# Editing a nanobody against a protein-tyrosine-phosphatase

A phenylalanine on a helix is the landmark of this site, offering its aromatic ring to a nanobody (VHH). It belongs to the target, a protein-tyrosine-phosphatase from unclassified Bacillota.

Target sequence: MMDIHSHIIYGIDDGAKTMEDAVAMINMAYDDGIRSMIATPHYHENFKYDTGQMETRFQIIVDKFKKDKPDMKFYLGNEAYLDEYTLEALLNGKCKTLGGSRYVLVELSYNAPLKMIKNILFDIMIKGYVPIIAHCERLIKTKDDFRRVVELKEMGCFMQINASILLNGTKKRWLRRWLINRLKDHTISFISSDAHDINYRRPLLMDTYTKVYKKVGKDIANNVFIYNPQKIVTGGTII

Starting nanobody: DVQLVESGGGLVQPGGSLRLSCAASESDVRKLNIAWYRQGPGEQRELVAVIFPRDHTMYADSVKGRFTISRDNAKNMVYLLMSNLRPEDTAVYYCNRLHGEPWGQGTQVTVSS

The predicted pose of the binder on its target:
């Protein structure tokens, strides 16, 4: 399995705090069957770090695991909070794409007007980037919000949901049912951990993979946990 | 998977018009996000226009009001009608699925007196 959304770089955002926390998270991910991870620290004004610091800490993690778990692959990106400055940050290299690809993991505010979001995303697409909407389930508080995900998919964005939302991440059975149907119709292309720690927001995918395999079949489960994530860095058509 | 072939490029004077064609052979154009891109000399390829399954369209600001993307469902074709052409519109034009790969050969548009 490949996890495209994780906060494993220590001491720069609300994820891992120390190198020991980062190592514990990655060991937990590895034991859960994860073999590739994209580190996606927040790119947002609330997190004041420079790109050089992030890159240095990422390389320290890579070097550690090159010895300890050489079959674990690491890639660097960002989870970009989408605003009018995001495209400039992508073009000047301060905000990273996923693994140096054309794919950009973006986080949306629930309260931002959808028209404004779509205009920003289209400007990003004009420059050849491909938006992936992080944890798109957070755009949905009522059934009327389903159209927001549908409209973003229809304009050419890809959708990522957090693995926990399909387990016990919500009491709303109508939301889980709707998300399962969006897996069946290929609206959702990625399931990822959005891991921040080893206690509450853990880097675990296997239980959700097993549930998706049983509910929607092997081909969809393998696409959203394995083949679509791999295509971010190798190229090819995301389904 | 999807086979898309561009045609209709040529030499045109400034202020002139040209219509590019995008032929689909293996998929219904009604169900796809079809885009036109262009690449000028020494430039990166940029998206120009998109048509979505329900005929909603989006345009780059540089071509808005001058270019029109359209679909002919009967012929399984997508068109780019370019009007009021300028020298800076000189490029190789490509059609593809939005975000699609690989790229075709494209069709050259040259705007020169």
């Amino acid at each position: 399995m490949m996890d495209i959304h994780s906060h494993i770089i220590y001491g720069i955002d609300d994820g891992a705090k120390t190198m020991e926390d980062a190592v514990a998270m990655i060991n937990m991910a590895y034991d859960d069957g994860i073999r590739s991870m994209i580190a996606t620290p927040h790119y947002h004004e609330n997190f004041k770090y420079d790109t050089g610091q992030m890159e240095t800490r990422f390389q320290i993690i890579v070097d550690k695991f090159k010895k300890d778990k050489p079959d674990m692959k690491f890639y660097l990106g960002n989870e970009a909070y989408l605003d009018e400055y995001t495209l400039e940050a992508l073009l000047n290299g301060k905000c990273k794409t996923l693994g140096g690809s054309r794919y950009v993991l973006v986080e949306l505010s629930y309260n931002a007007p959808l028209k404004m979001i779509k205009n920003i995303l289209f400007d990003i697409m004009i420059k050849g980037y491909v938006p992936i909407i992080a944890h798109c389930e957070r755009l949905i508080k009522t059934k009327d919000d389903f159209r927001r995900v549908v409209e973003l998919k229809e304009m050419g964005c890809f959708m990522q949901i957090n693995a926990s939302i399909l387990l016990n991440g919500t009491k709303k059975r109508w939301l889980r049912r709707w998300l399962i149907n969006r897996l069946k119709d290929h609206t959702i292309s990625f399931i990822s951990s959005d891991a921040h720690d080893i206690n509450y927001r853990r880097p675990l995918l296997m239980d959700t993979y097993t549930k998706v395999y049983k509910k929607v079949g092997k081909d969809i489960a393998n696409n959203v946990f394995i083949y679509n994530p791999q295509k971010i860095v190798t190229g090819g058509t995301i389904i | 998977d999807v086979q898309l072939v561009e045609s209709g490029g040529g030499l045109v004077q400034p202020g002139g018009s040209l219509r590019l064609s995008c032929a689909a052979s293996e998929s219904d154009v009604r169900k796809l996000n079809i885009a036109w891109y262009r690449q000028g000399p020494g430039e990166q390829r940029e998206l120009v226009a998109v048509i979505f399954p329900r005929d909603h369209t989006m345009y780059a600001d540089s071509v808005k009001g001058r270019f029109t993307i359209s679909r002919d469902n009967a012929k399984n074709m997508v068109y780019l009608l370019m009007s009021n052409l300028r020298p800076e519109d000189t490029a190789v034009y490509y059609c593809n699925r939005l975000h699609g790969e690989p790229w075709g050969q494209g069709t050259q548009v040259t705007v020169s007196s």

All structures and outcomes here are computed predictions, untested by experiment. Numbering runs sequentially along each chain and follows no antibody scheme.

At the start, binder L47, V50 and M58 gather around target F122. The binder's CDR2 loop also reaches target E154 and M155, while CDR3 meets target R102, M125, V130 and G156. Each trial edits the incumbent, the best design so far, and is compared with it.

## Trial 1

Problem: How does the binder fare with R54->N + L98->V, in CDR2 and CDR3?

Solution: The pair is a large predicted loss. Binder R54 forms a salt bridge with target E154, and binder L98 grazes target M125, M155 and G156. Asparagine has no charge and valine has less reach, so either edit could be responsible. The variant cannot be placed reliably, which leaves its contacts unknown.

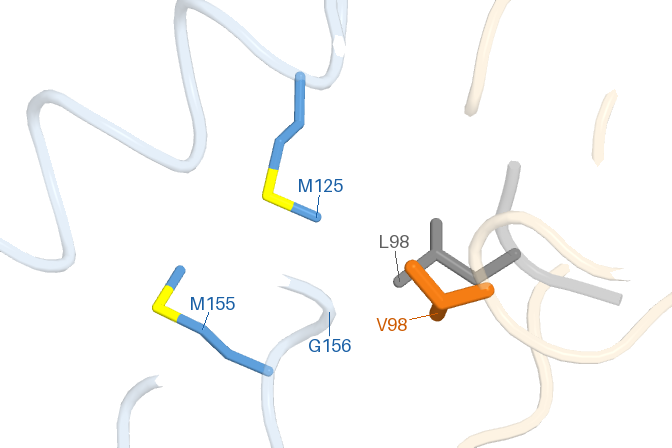
L98->V is shown near target M125, M155 and G156, with the old side chain gray, the new one orange and target residues blue. Only one of the repeated predictions is pictured each time, with dashes for its possible hydrogen bonds; the discussion ignores those that don't recur across predictions.

## Trial 2

Problem: What follows from V50->S + R54->W, both in CDR2?

Solution: These edits are predicted to destabilize the complex severely, leaving no dependable binding mode. Serine puts a polar group where binder V50 rests against target F122, and tryptophan cannot supply the charge that pairs with target E154. Either change may be costly.

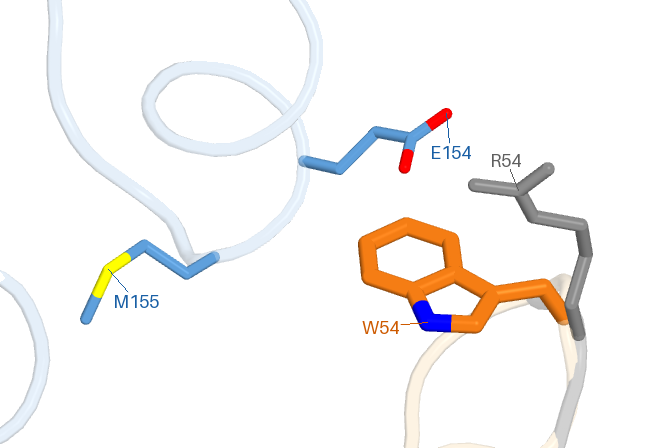
R54->W is shown with target E154 and M155, the variant overlaid on the earlier design's pose.

## Trial 3

Problem: How does R97->S + E101->I, removing two charges from CDR3, compare with the incumbent?

Solution: By the model, the variant is much less likely to bind. In the incumbent, binder R97 only brushes target T237, while binder E101 lies against target R102. An acidic side chain plausibly suits that arginine better than isoleucine does, but the new contacts are uncertain and neither edit is isolated.

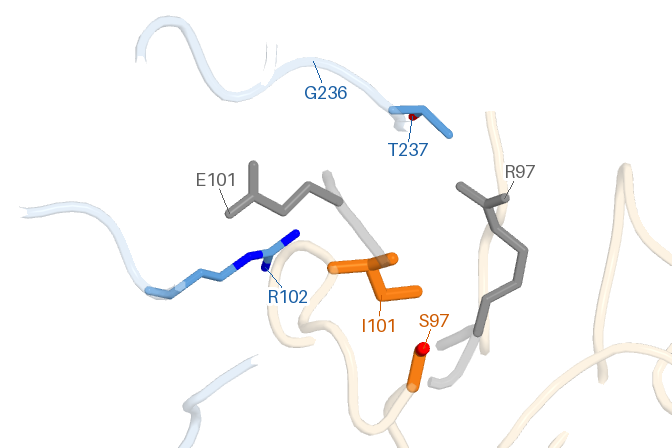
R97->S + E101->I is shown with target R102, G236 and T237.

## Trial 4

Problem: What does K31->L do in CDR1?

Solution: The prediction is essentially unchanged, so the incumbent stays. Neither lysine nor leucine makes a lasting target contact here. The salt bridge from binder R54 to target E154 disappears in this variant, an indirect effect that the contacts do not explain. That bridge alone may therefore not be decisive.

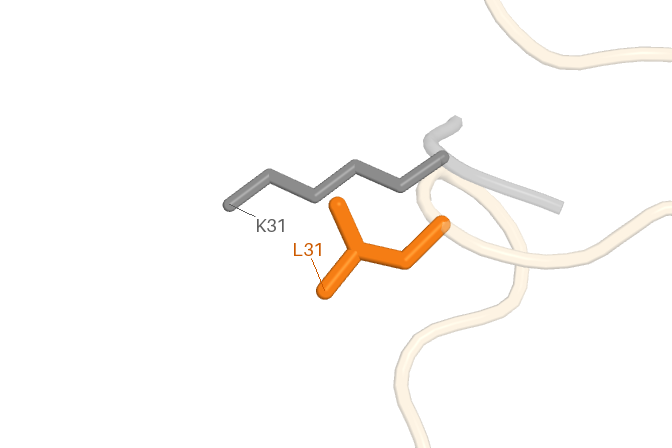
K31->L is shown with no target residue near enough to draw.

## Trial 5

Problem: What is the effect of F52->Y + H99->T, in CDR2 and CDR3?

Solution: The variant underperforms badly in silico and has no trustworthy placement. Binder F52 leans on target E154 and M155. Binder H99 nestles against target M125 and V130, hydrogen-bonds through its backbone to target R102, and also hydrogen-bonds to the backbone of target G156. Threonine may be too short to fill that role, though this pair cannot separate its effect from the tyrosine's.

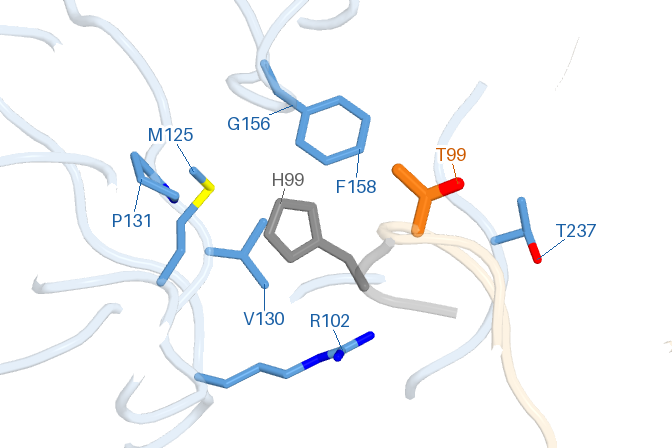
H99->T is overlaid on the earlier design's pose, among target residues including R102, M125, V130 and G156.

## Trial 6

Problem: Where does Y59->S + L98->I, in CDR2 and CDR3, leave the design?

Solution: A large predicted loss results, with no clear docking arrangement. Both original contacts are light: binder Y59 skims target F122, and binder L98 skims target M125, M155 and G156. They hardly explain so large a drop. Removing a ring or moving a branch closer to the backbone might disturb the binder's own shape.

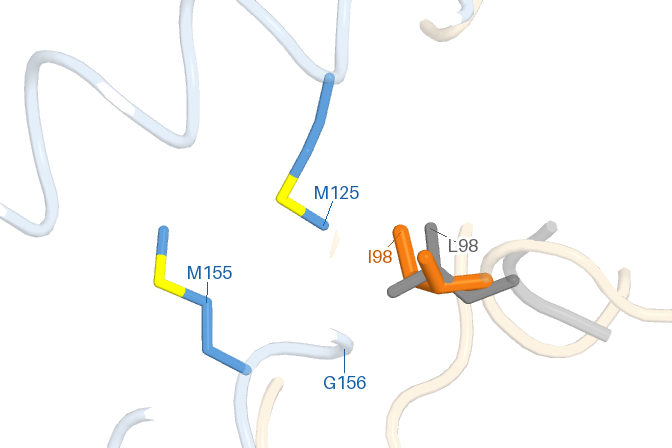
L98->I is shown beside target M125, M155 and G156.

## Trial 7

Problem: What happens with R54->L + L98->I, in the same two loops?

Solution: Binding becomes far less likely, by the model, and the new contacts cannot be read. Leucine at binder position 54 offers only hydrocarbon to the carboxylate of target E154, while isoleucine changes the shape presented to target M125. L98->I recurs from trial 6, which makes it a suspect without isolating it.

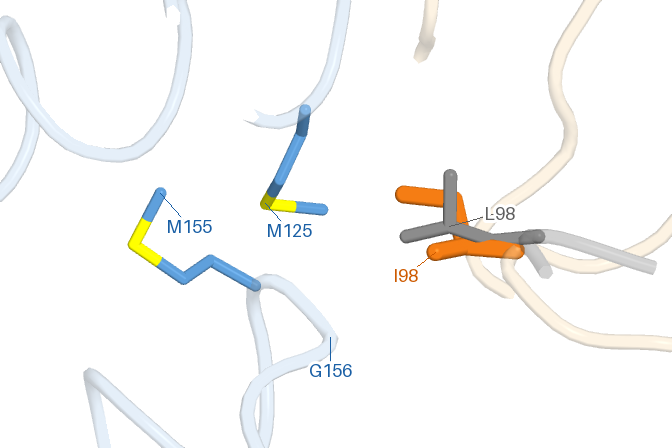
Target M125, M155 and G156 are drawn around L98->I.

## Trial 8

Problem: How does the design respond to R54->Y + M58->S, within CDR2?

Solution: The pair is predicted to destabilize the complex greatly, and no reliable arrangement emerges. Tyrosine removes the positive charge facing target E154, and serine removes most of the side chain that binder M58 lays against target F122. As in trial 2, losing both charge pairing and nonpolar cover may be too much.

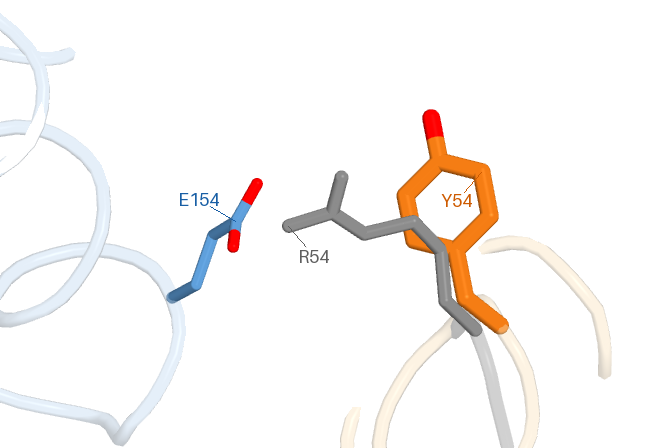
R54->Y is shown with target E154, the variant superimposed on the earlier design's pose.

## Trial 9

Problem: What comes of R54->K + D55->G, at neighboring CDR2 positions?

Solution: This is a predicted gain, and both edits enter the incumbent. Binder K54 keeps the salt bridge to target E154 and also settles against that residue. Neither aspartate nor glycine at binder position 55 holds a steady contact. Lysine may fit better, or glycine may relax the loop and remove a negative charge beside the bridge. The credit cannot be divided.

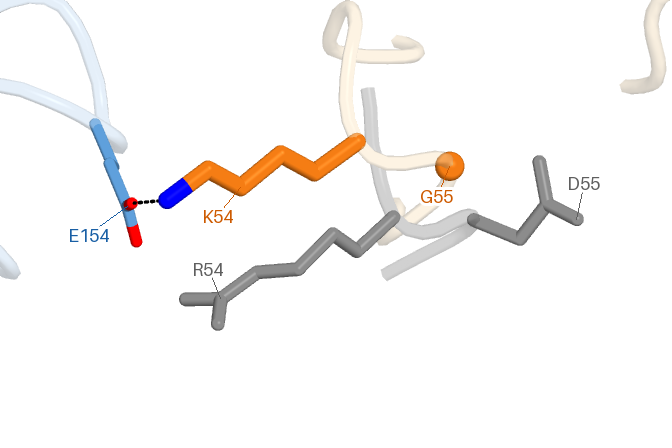
R54->K + D55->G is shown with target E154.

## Trial 10

Problem: How does F52->L + L98->F, exchanging side chains between CDR2 and CDR3, perform?

Solution: It underperforms by a wide margin in silico, with no credible placement. The incumbent sets the ring of binder F52 against target E154 and M155, and binder L98 against target M125. Both positions stay hydrophobic, which suggests that shape matters at one or both.

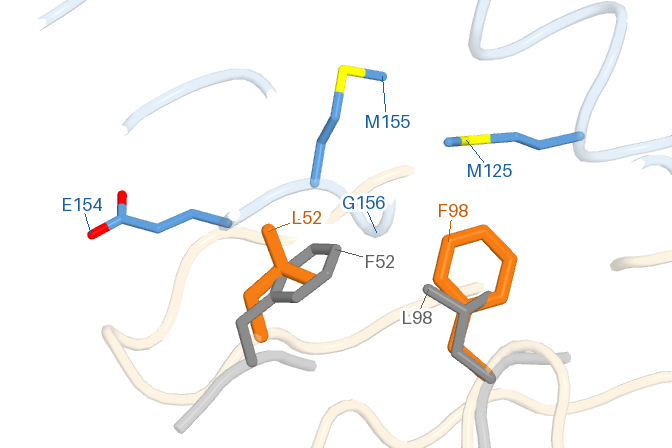
F52->L + L98->F is shown with target M125, E154, M155 and G156.

## Trial 11

Problem: What results from H56->S + H99->F, in CDR2 and CDR3?

Solution: The predicted loss is large, and the variant's position on the target is unresolved. Binder H56 has no persistent contact, whereas binder H99 hydrogen-bonds to the backbone of target G156. Phenylalanine keeps a ring but lacks the nitrogens for that bond, making it the likelier cause.

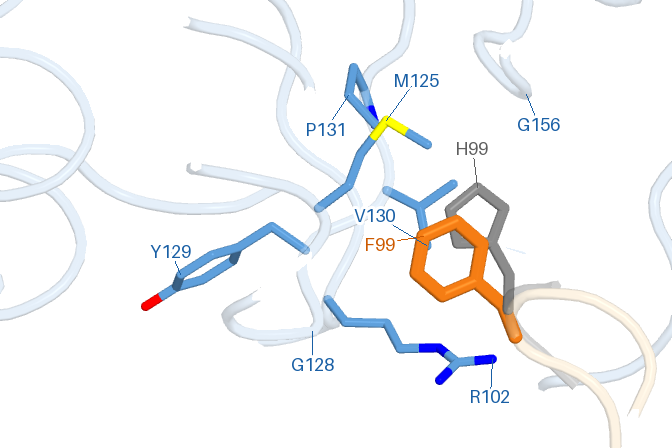
H99->F is shown among target residues including R102, M125, V130 and G156.

## Trial 12

Problem: What does the CDR3 edit H99->M do alone?

Solution: It is predicted to destabilize the complex sharply, and no dependable interface remains. Methionine could in principle suit target M125 and V130, but it lacks histidine's flat, polar ring. This isolated edit suggests that the site needs that shape, the hydrogen bond to target G156, or both.

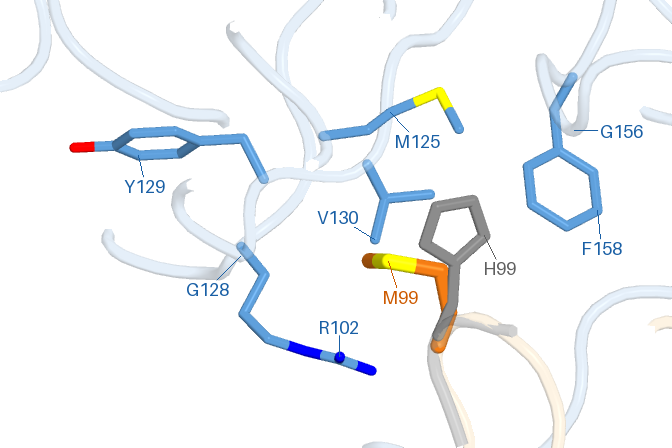
H99->M is laid onto the earlier design's pose, near target residues including R102, M125, V130 and G156.

## Trial 13

Problem: How does R30->S + H56->S, in CDR1 and CDR2, compare with the incumbent?

Solution: The variant outperforms it in silico and takes its place. Neither position contacts the target steadily before or after, so the contacts do not explain the gain, and neither edit can claim it alone. Since H56->S is tolerated here, H99->F looks more clearly responsible for trial 11.

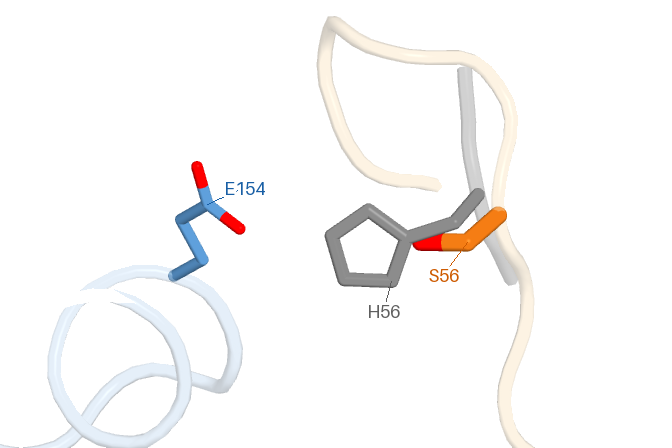
H56->S is shown with target E154.

## Trial 14

Problem: What is the effect of H99->F + G100->E, side by side in CDR3?

Solution: By the model, this design is far less likely to bind, and its contacts are indeterminate. Phenylalanine again cannot reproduce the side-chain hydrogen bond to target G156. Binder G100 has no lasting contact, but glutamate could add a penalty by restricting the loop's backbone.

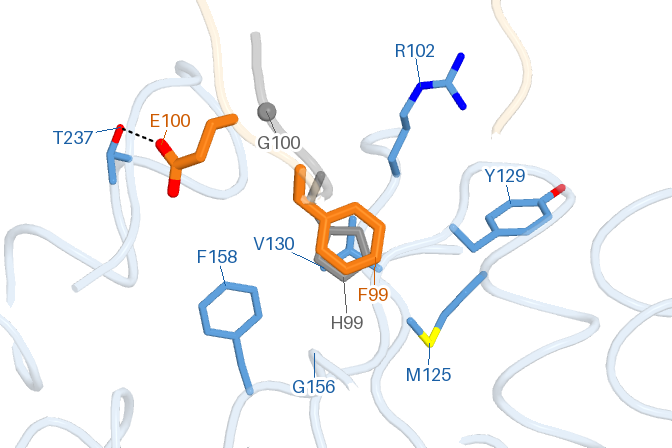
H99->F + G100->E is shown with target residues including R102, M125, V130 and G156.

## Trial 15

Problem: How does the binder fare with L98->M in CDR3?

Solution: The edit brings a large predicted loss and leaves the binding mode unsettled. Binder L98 makes only glancing contact with target M125, M155 and G156 in this incumbent, too little to explain the result. Its particular branched shape may support the loop that positions binder H99, an inference consistent with the valine, isoleucine and phenylalanine variants.

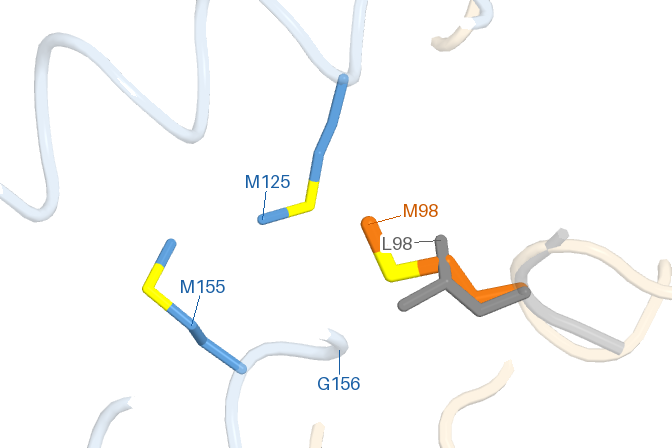
L98->M is shown near target M125, M155 and G156.

## Trial 16

Problem: What follows from F52->Y in CDR2?

Solution: The edit is predicted to stabilize the complex and joins the incumbent. Binder Y52 preserves the ring's contacts with target E154 and M155 and adds a hydrogen bond to the backbone of M155. The new hydroxyl probably accounts for the gain. This also points to H99->T as the cause of the loss in trial 5, although the surrounding sequence differs.

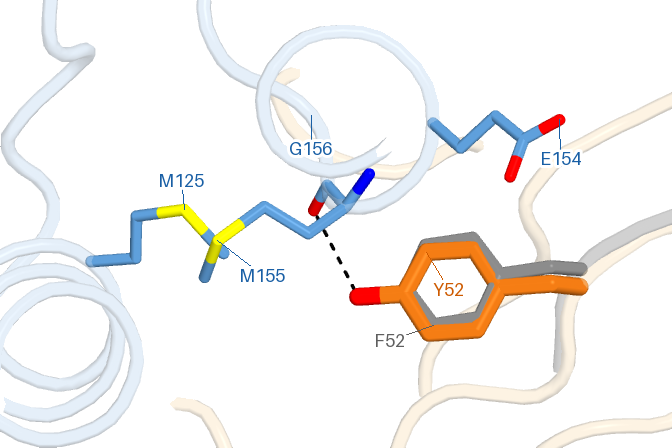
F52->Y is shown with target M125, E154, M155 and G156.

## The resulting design

The best design overall carries R30->S + F52->Y + R54->K + D55->G + H56->S. It far outperforms the start in silico, and its interface is predicted with confidence.

Final sequence: DVQLVESGGGLVQPGGSLRLSCAASESDVSKLNIAWYRQGPGEQRELVAVIYPKGSTMYADSVKGRFTISRDNAKNMVYLLMSNLRPEDTAVYYCNRLHGEPWGQGTQVTVSS

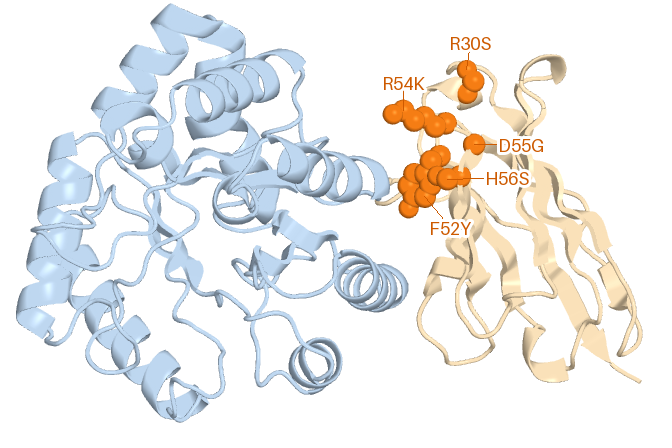
The whole final complex is shown with the target pale blue, the binder pale orange and side chains that differ from the start as orange spheres.

## What this target wants from a binder

The predictions favor nonpolar cover for target F122, supplied by binder L47, V50 and M58. The framework also contributes in the final model: binder L47 shares a backbone hydrogen bond with target I126, binder A60 rests against I126, and binder E46 forms a salt bridge with target K127. Binder D61 sits near the like-charged target D123, a possible liability. No trial tests these framework positions.

In CDR2, the predictions favor tyrosine at 52, combining ring contact with a hydrogen bond to target M155, and a positive side chain at 54 facing target E154. Small residues at binder positions 30, 55 and 56 accompany gains without steady contacts. In CDR3, the favored residues are leucine at 98 and histidine at 99, with weaker evidence for glutamate at 101 beside target R102.

The clearest edits to avoid are replacements of binder L98 or H99, where even a similarly sized side chain brings a large predicted loss. Neutral residues at binder position 54 and serines around target F122 also look unfavorable, though that evidence comes only from paired edits.